# Side-chain changes in a nanobody against a Photobacterium heat-shock protein

The surface this nanobody covered on a Photobacterium heat-shock protein was a patch of β-strands bordered by loops. Valine, isoleucine and phenylalanine side chains gave it a hydrophobic middle, while its rim was polar and mostly acidic.

Target sequence, possibly one domain of the protein: MKKNKFCILAMLALPLTGCFSNQHLLSESDQYVGEWVLEGGISIPGITKRQPGMIIEEDLGVAGFTGCNLFKGKVNLDDSAVNFTLPIMTHKMCLPEIVEQEQNIMNVLRHATNIEVVNETLVVDSGDRFLIFEKANKHI

Starting nanobody (VHH): QLQLVESGGGLVQAGGSMRLSCAASGSIANDLMGWHRQAPGKQRELVAAIFLKFTSYDDSVKGRFTISRDNTKNTVYLQMNSLKVEDTAVYYCARKATTRGGPAYWGQGTQVTVSS

Folding the sequences together gives this model.
Amino acid sequence: MKKNKFCILAMLALPLTGCFSNQHLLSESDQYVGEWVLEGGISIPGITKRQPGMIIEEDLGVAGFTGCNLFKGKVNLDDSAVNFTLPIMTHKMCLPEIVEQEQNIMNVLRHATNIEVVNETLVVDSGDRFLIFEKANKHI
Amino acid sequence: QLQLVESGGGLVQAGGSMRLSCAASGSIANDLMGWHRQAPGKQRELVAAIFLKFTSYDDSVKGRFTISRDNTKNTVYLQMNSLKVEDTAVYYCARKATTRGGPAYWGQGTQVTVSS
């Protein structure tokens, strides 16, 4: 059963607002919303503690960190097609291995052809490479 | 506790093919698995990775190598075609560490030698 059943008991009123909470209207794009931490990403201790990753917002805005630079843009998820448009990026200079990570992240995101969420794991795939992100845990 | 055993390495002429196998002692169906290699005097490098249906390759092997998995046999494969002398290395199978838990596990490696 994919439908939420708690709406049935409340349907004596004309307004269906209680039944139409965001849970049922959360369709295919909602699974991508959240903070995503890059699996296997590197951060240089003593320089930055921020982990590489990105936030996908409810409006499909994207804000992220490559380990070196911040990036911002949007993702389009129309009709199972995926397209990241990331026009805004800072231009800091970083260590060679961090720059290499940055180039890989941006290359996969900008050439992405598929995106999928499996068990709180986000996979972004460009056909010949993929990135794995794990959903950031809330505070315990 | 997870053990990985590589096999299938050996000597092959340039242009030839070889298939490596990595047998796991337990389920790897939902794991990030990879093949790495270490050539003499070089650092170990990732060659290919597999997670669910997704695959990834180093640029030096794209179009020549194919990673695959048989979950019923808990085995990961690396099919290597059009081999070059620069592919000579010890090849390691690994389950990579993930934030979901579990440490990385490495096999002991299998030597691949490509002769000209």

Nothing was tested at the bench; all structures and effects on binding were a model's predictions. Residues are numbered sequentially along each chain, without an antibody numbering scheme.

At the start, binder L32 in CDR1 and F51, L52, F54 and S56 in CDR2 covered the area around target V118, V123, F130 and I132. Binder K53, D59 and K62 formed salt bridges with target E116, R129 and D128, respectively. Each trial was built on and compared with the parent, meaning the best design up to that point.

## Trial 1: T98→I

Binder T98 in CDR3, which had no stable contact with the target, became isoleucine. The change was predicted to strengthen binding and was carried forward. I98 packed against target E39, I132 and E134. Isoleucine keeps threonine's β-branch but is longer and nonpolar, which probably let it reach I132 and the carbon stems of the glutamates.

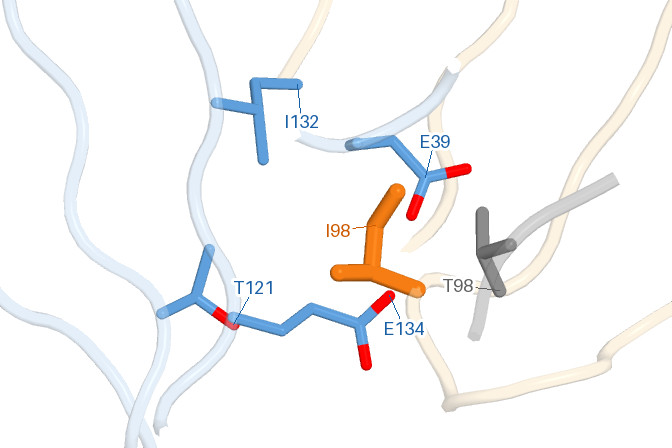
T98→I beside target E39, T121, I132 and E134, with the old side chain gray, the new one orange and target residues blue. Here and below, any dashes link polar atoms that lie close in one sampled model; the discussion ignores those that don't recur across predictions.

## Trial 2: T99→N and R100→F

Both CDR3 residues had hydrogen-bonded to target E134 through their backbones, and R100 also lay against it. By the model, the double change left binding about the same, so the parent stayed. N99 kept its backbone bond, while F100 lost that bond but packed against target E134 and H139. The added packing may have offset the loss.

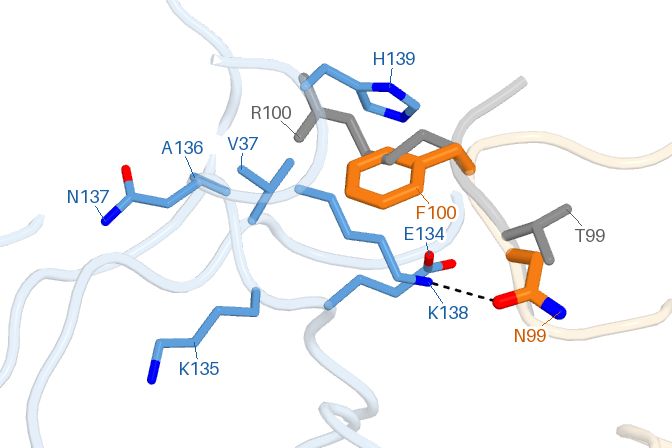
T99→N and R100→F with target V37 and the stretch from E134 to H139.

## Trial 3: S56→Y and R100→L

Binder S56 had rested on target F130, and R100 had its packing and backbone bond with target E134. This variant was less likely to bind, by the model, and was dropped. Y56 still touched F130, but L100 had no lasting contact, and binder D59 lost its salt bridge to target R129. Either loss could have mattered, and the trial did not separate the changes.

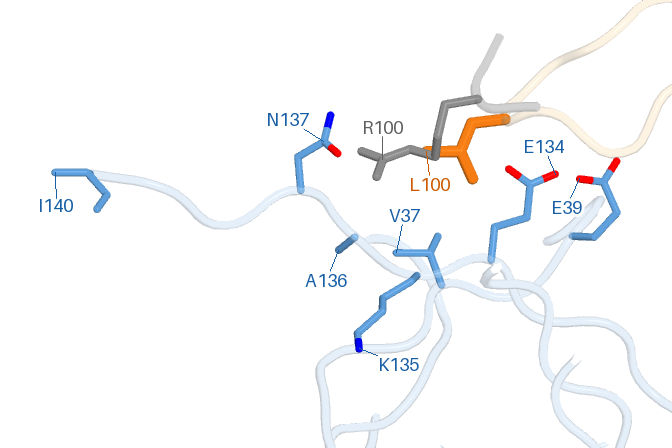
R100→L near target V37, E39, E134 and K135.

## Trial 4: F54→Y and S56→Q

In CDR2, F54 had lain across target E116, V123, D125 and F130, with S56 also on F130. Together the changes were predicted to strengthen binding, and both entered the parent.

Y54 kept the packing on V123, D125 and F130 and hydrogen-bonded to target N114 and E116, although binder K53 lost its salt bridge with E116. Q56 lay against target R129 and F130 and bonded to the F130 backbone. Both side chains seem to have suited the edge of the hydrophobic patch by pairing a body that packs with a polar tip, but neither can take the credit alone.

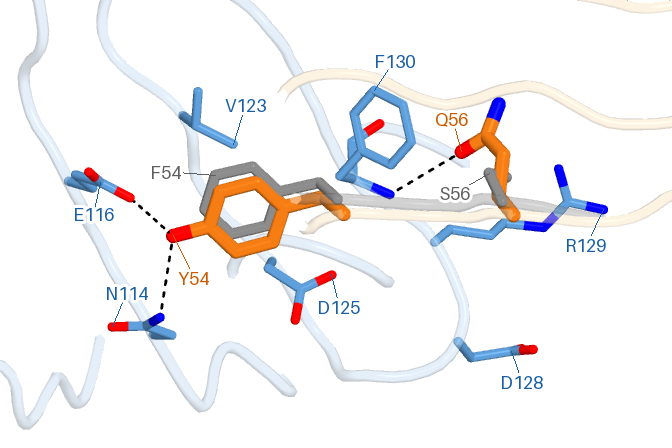
F54→Y and S56→Q among target N114, E116, V123, D125, R129 and F130.

## Trial 5: Y57→D

Binder Y57 in CDR2 had only grazed target D128 and R129. With aspartate there, predicted binding weakened sharply, and the parent was kept. D57 made no steady contact. Elsewhere, binder Y54 lost its bond to target N114, and target E39 lost both a salt bridge with binder K96 and its packing with I98.

The tyrosine's faint contacts do not explain so large an effect. Its ring may have supported the binder's own structure, or the new charge may have been unwelcome near D128.

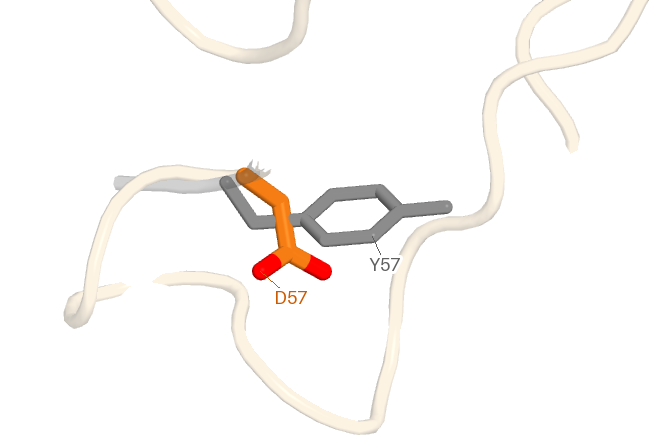
Y57→D, with no target residue close enough to be drawn.

## Trial 6: Q56→D and Y57→N

Binder Q56 had packed on target R129 and F130 and bonded to the F130 backbone, while Y57 brushed D128 and R129. The model made this pair far less likely to bind, and neither change was retained. D56 kept the packing without the bond, and N57 only skimmed R129. Aspartate is shorter than glutamine and lacks its hydrogen-bond donor. Given trial 5, removing the tyrosine may also have contributed.

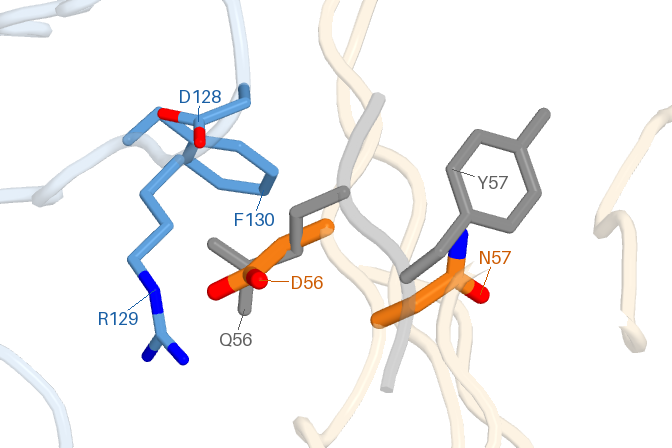
Q56→D and Y57→N beside target D128, R129 and F130.

## Trial 7: I98→Y

In the parent, binder I98 sat against target E39, T121, I132 and E134. Tyrosine was predicted to weaken binding, so isoleucine remained. Y98 touched only E39 and E134, and binder Y54 lost its bond to target N114. A long, flat ring probably fitted less well near T121 and I132 than a compact, branched side chain.

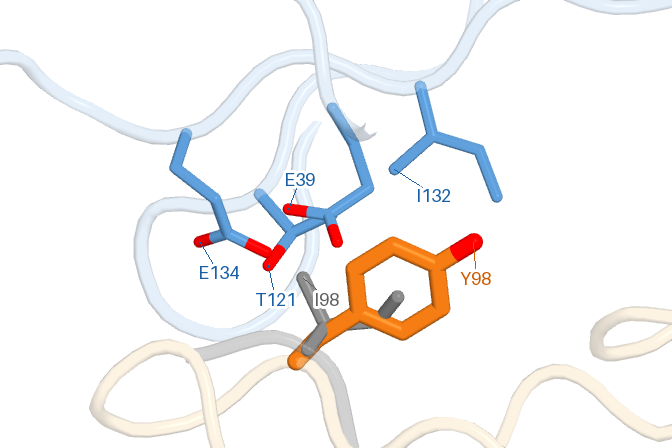
I98→Y with target E39, T121, I132 and E134.

## Trial 8: L32→F

L32 in the binder's CDR1 had packed against target F130 and I132. Phenylalanine left the design much less likely to bind, by the model, and was discarded. F32 touched the same residues, but binder K96 and I98 both lost their packing on target E39. The extra bulk may have nudged CDR3 out of place, even though the chemistry matched the hydrophobic surface.

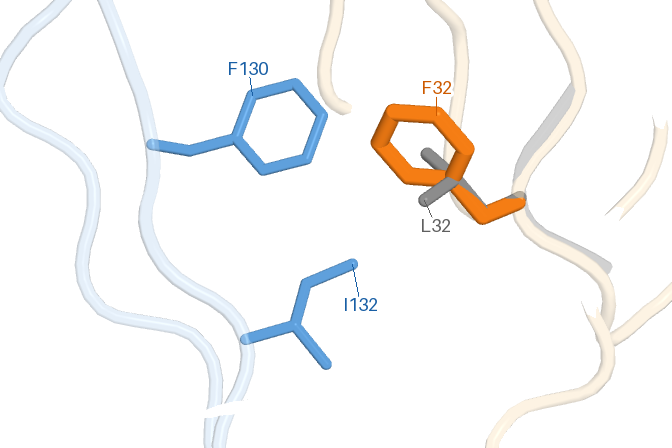
L32→F next to target F130 and I132.

## Trial 9: T99→P

By this stage binder T99 made only glancing contact with target E39 and E134. Proline was predicted to strengthen binding and became part of the parent. P99 packed on E134, while neighbouring I98 gave up its contacts with target I132 and E134. That exchange does not clearly explain a gain. Proline restricts the backbone, so it may have held CDR3 in a shape suited to the target.

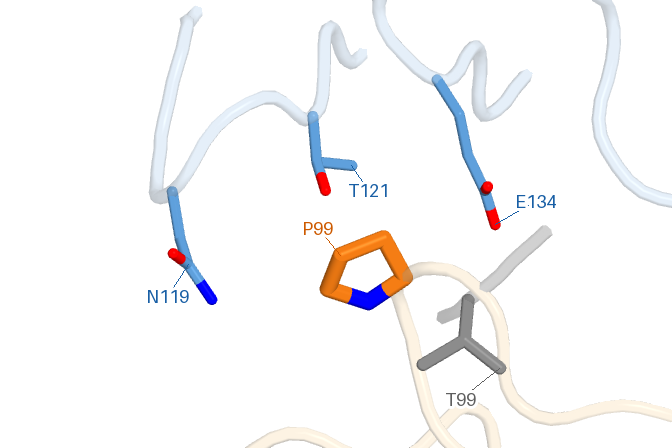
T99→P near target N119, T121 and E134.

## Trial 10: A49→Y and Q56→F

Binder A49 in CDR2 had scarcely reached target F130, whereas Q56 packed on R129 and F130 and bonded to the latter's backbone. Predicted binding weakened with the two aromatic residues, and the parent stood. Y49 met F130 and F56 kept the packing, but the hydrogen bond vanished and binder L32 came off F130. The new rings may have crowded a surface that was already covered.

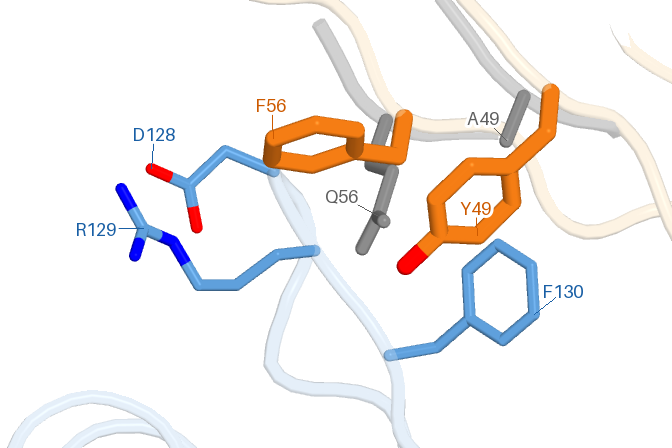
A49→Y and Q56→F with target D128, R129 and F130.

## Trial 11: Q56→R

Arginine alone replaced binder Q56, with its packing on target R129 and F130 and its bond to the F130 backbone. The variant was less likely to bind, by the model, and was set aside. R56 preserved the packing but not the bond. Arginine has donors, but its length probably misplaced them, and it also brought a positive charge near R129.

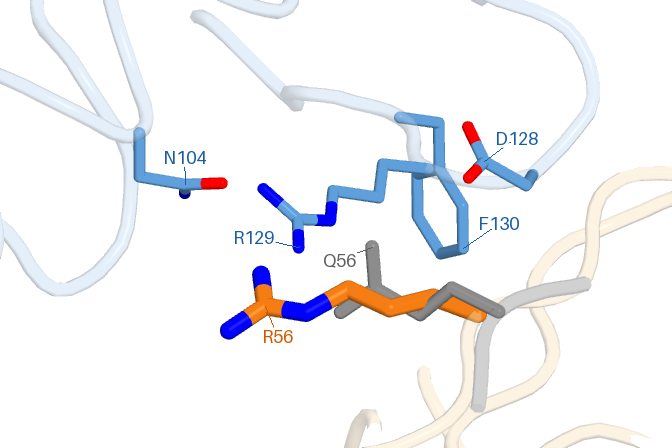
Q56→R with target N104, D128, R129 and F130.

## Trial 12: F51→Y

Binder F51 had occupied the middle of the patch, on target T121, V123, F130 and I132. Adding a hydroxyl made no appreciable difference to predicted binding, and the parent kept phenylalanine. Y51 covered the same residues and gained no hydrogen bond, suggesting that the ring did the work here.

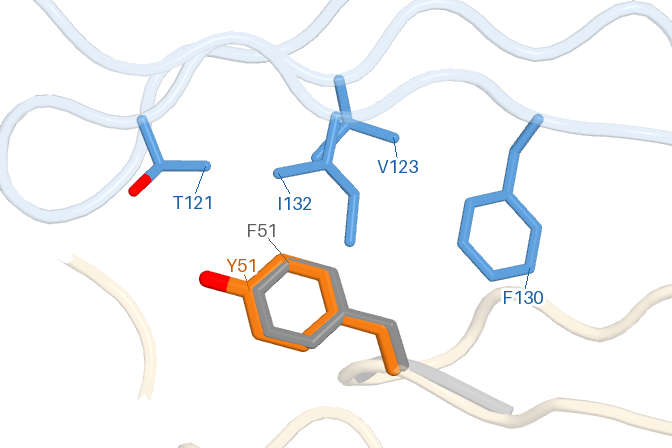
F51→Y against target T121, V123, F130 and I132.

## Trial 13: Q56→Y

Tyrosine took the place of binder Q56, which lay on target R129 and F130 and bonded to the F130 main chain. The model predicted weaker binding, so glutamine stayed. Y56 packed on the same residues without the bond, just as aspartate, phenylalanine and arginine had. That pattern pointed to the reach and geometry of glutamine's amide as the useful feature.

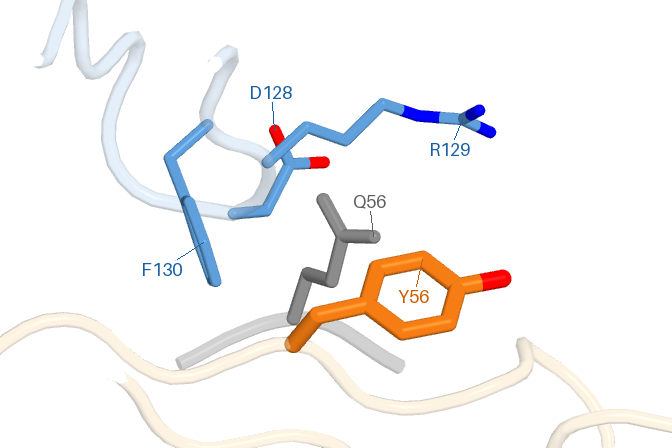
Q56→Y beside target D128, R129 and F130.

## Trial 14: K96→G

Binder K96 in CDR3 had leaned on target E39 and formed a salt bridge with it. Removing the side chain was predicted to weaken binding, and the change was not kept. G96 had no stable contact, binder I98 left target E39 and T121, and binder R100 lost its backbone bond to target E134. Besides deleting the charge pair, glycine may have loosened the loop.

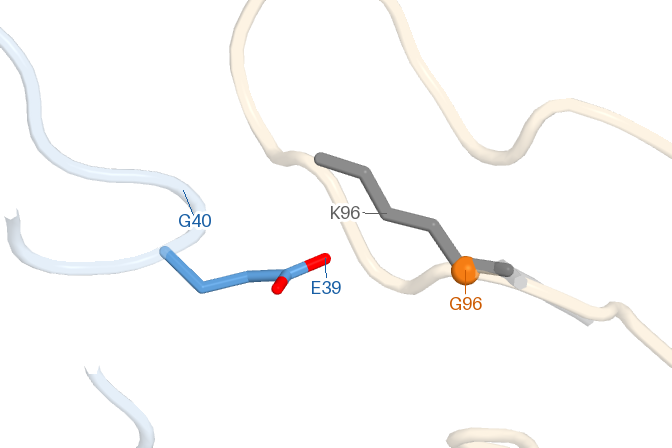
K96→G near target E39 and G40.

## Trial 15: K96→N

The same lysine, packed and paired with target E39, became asparagine. Binding was less likely, by the model, and K96 was retained. N96 made no lasting contact, this time without losses elsewhere. Together with the glycine result, this suggested that lysine's length and positive charge mattered in themselves.

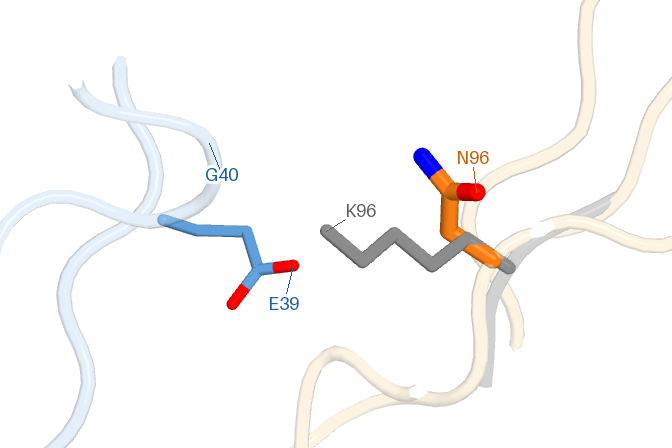
K96→N near target E39 and G40.

## Trial 16: L32→E and I98→S

Binder L32 had rested on target F130 and I132, and I98 on target E39 and T121. The pair was predicted to weaken binding and was not adopted.

E32 kept the packing but put a negative charge near E39, which S98 hardly reached. Binder K96 lost its hold on E39, and R100 its backbone bond to target E134. New contacts, from binder P99 to E39 and from R100 to the backbone of target N119, apparently did not compensate. Charge repulsion and reduced nonpolar packing were both plausible causes.

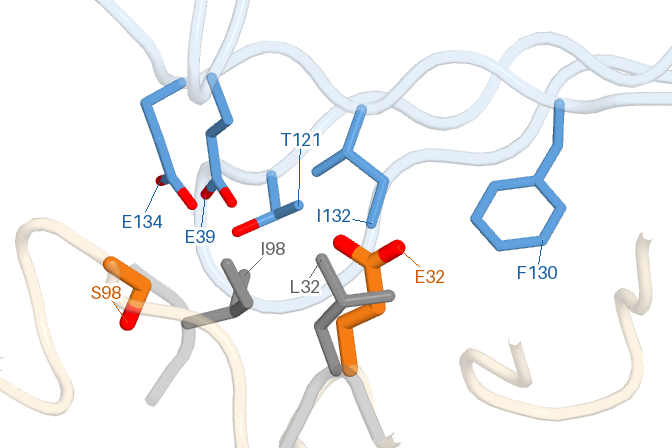
L32→E and I98→S among target E39, T121, F130, I132 and E134.

## The design with F54→Y, S56→Q, T98→I and T99→P

The best design of the series was the one from trial 9, which by the model was far more likely to bind than the start.

Its sequence: QLQLVESGGGLVQAGGSMRLSCAASGSIANDLMGWHRQAPGKQRELVAAIFLKYTQYDDSVKGRFTISRDNTKNTVYLQMNSLKVEDTAVYYCARKAIPRGGPAYWGQGTQVTVSS

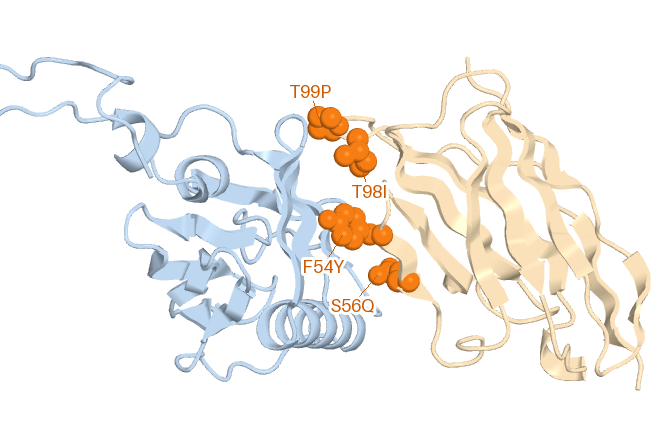
The whole final complex, with the target pale blue, the binder pale orange and side chains that differ from the start as orange spheres.

## What this target wants from a binder

On the hydrophobic middle, the predictions favored leucine at binder position 32, against target F130 and I132, and an aromatic ring at 51, where phenylalanine and tyrosine fared alike. Binder L52 covered target V118 but was never varied. At the edge, they favored side chains that both packed and hydrogen-bonded: binder Y54 reaching target N114 and E116, introduced together with binder Q56 reaching the F130 backbone.

In CDR3, the model preferred lysine at 96 for target E39, a compact hydrophobic isoleucine at 98 against target E39 and T121, and proline at 99 on target E134. Binder R100 and K62 also paired with the acidic rim, at target E120 and D128, though neither was tested alone.

The predictions argued against a bulky ring at binder position 32 or 98, replacing Q56, and removing the lysine at 96. Acidic residues near target E39 or D128 also looked unfavorable, though charge was never isolated as the cause. Finally, they favored keeping binder Y57: it made little contact with the target, yet both variants without it were predicted to bind far more weakly.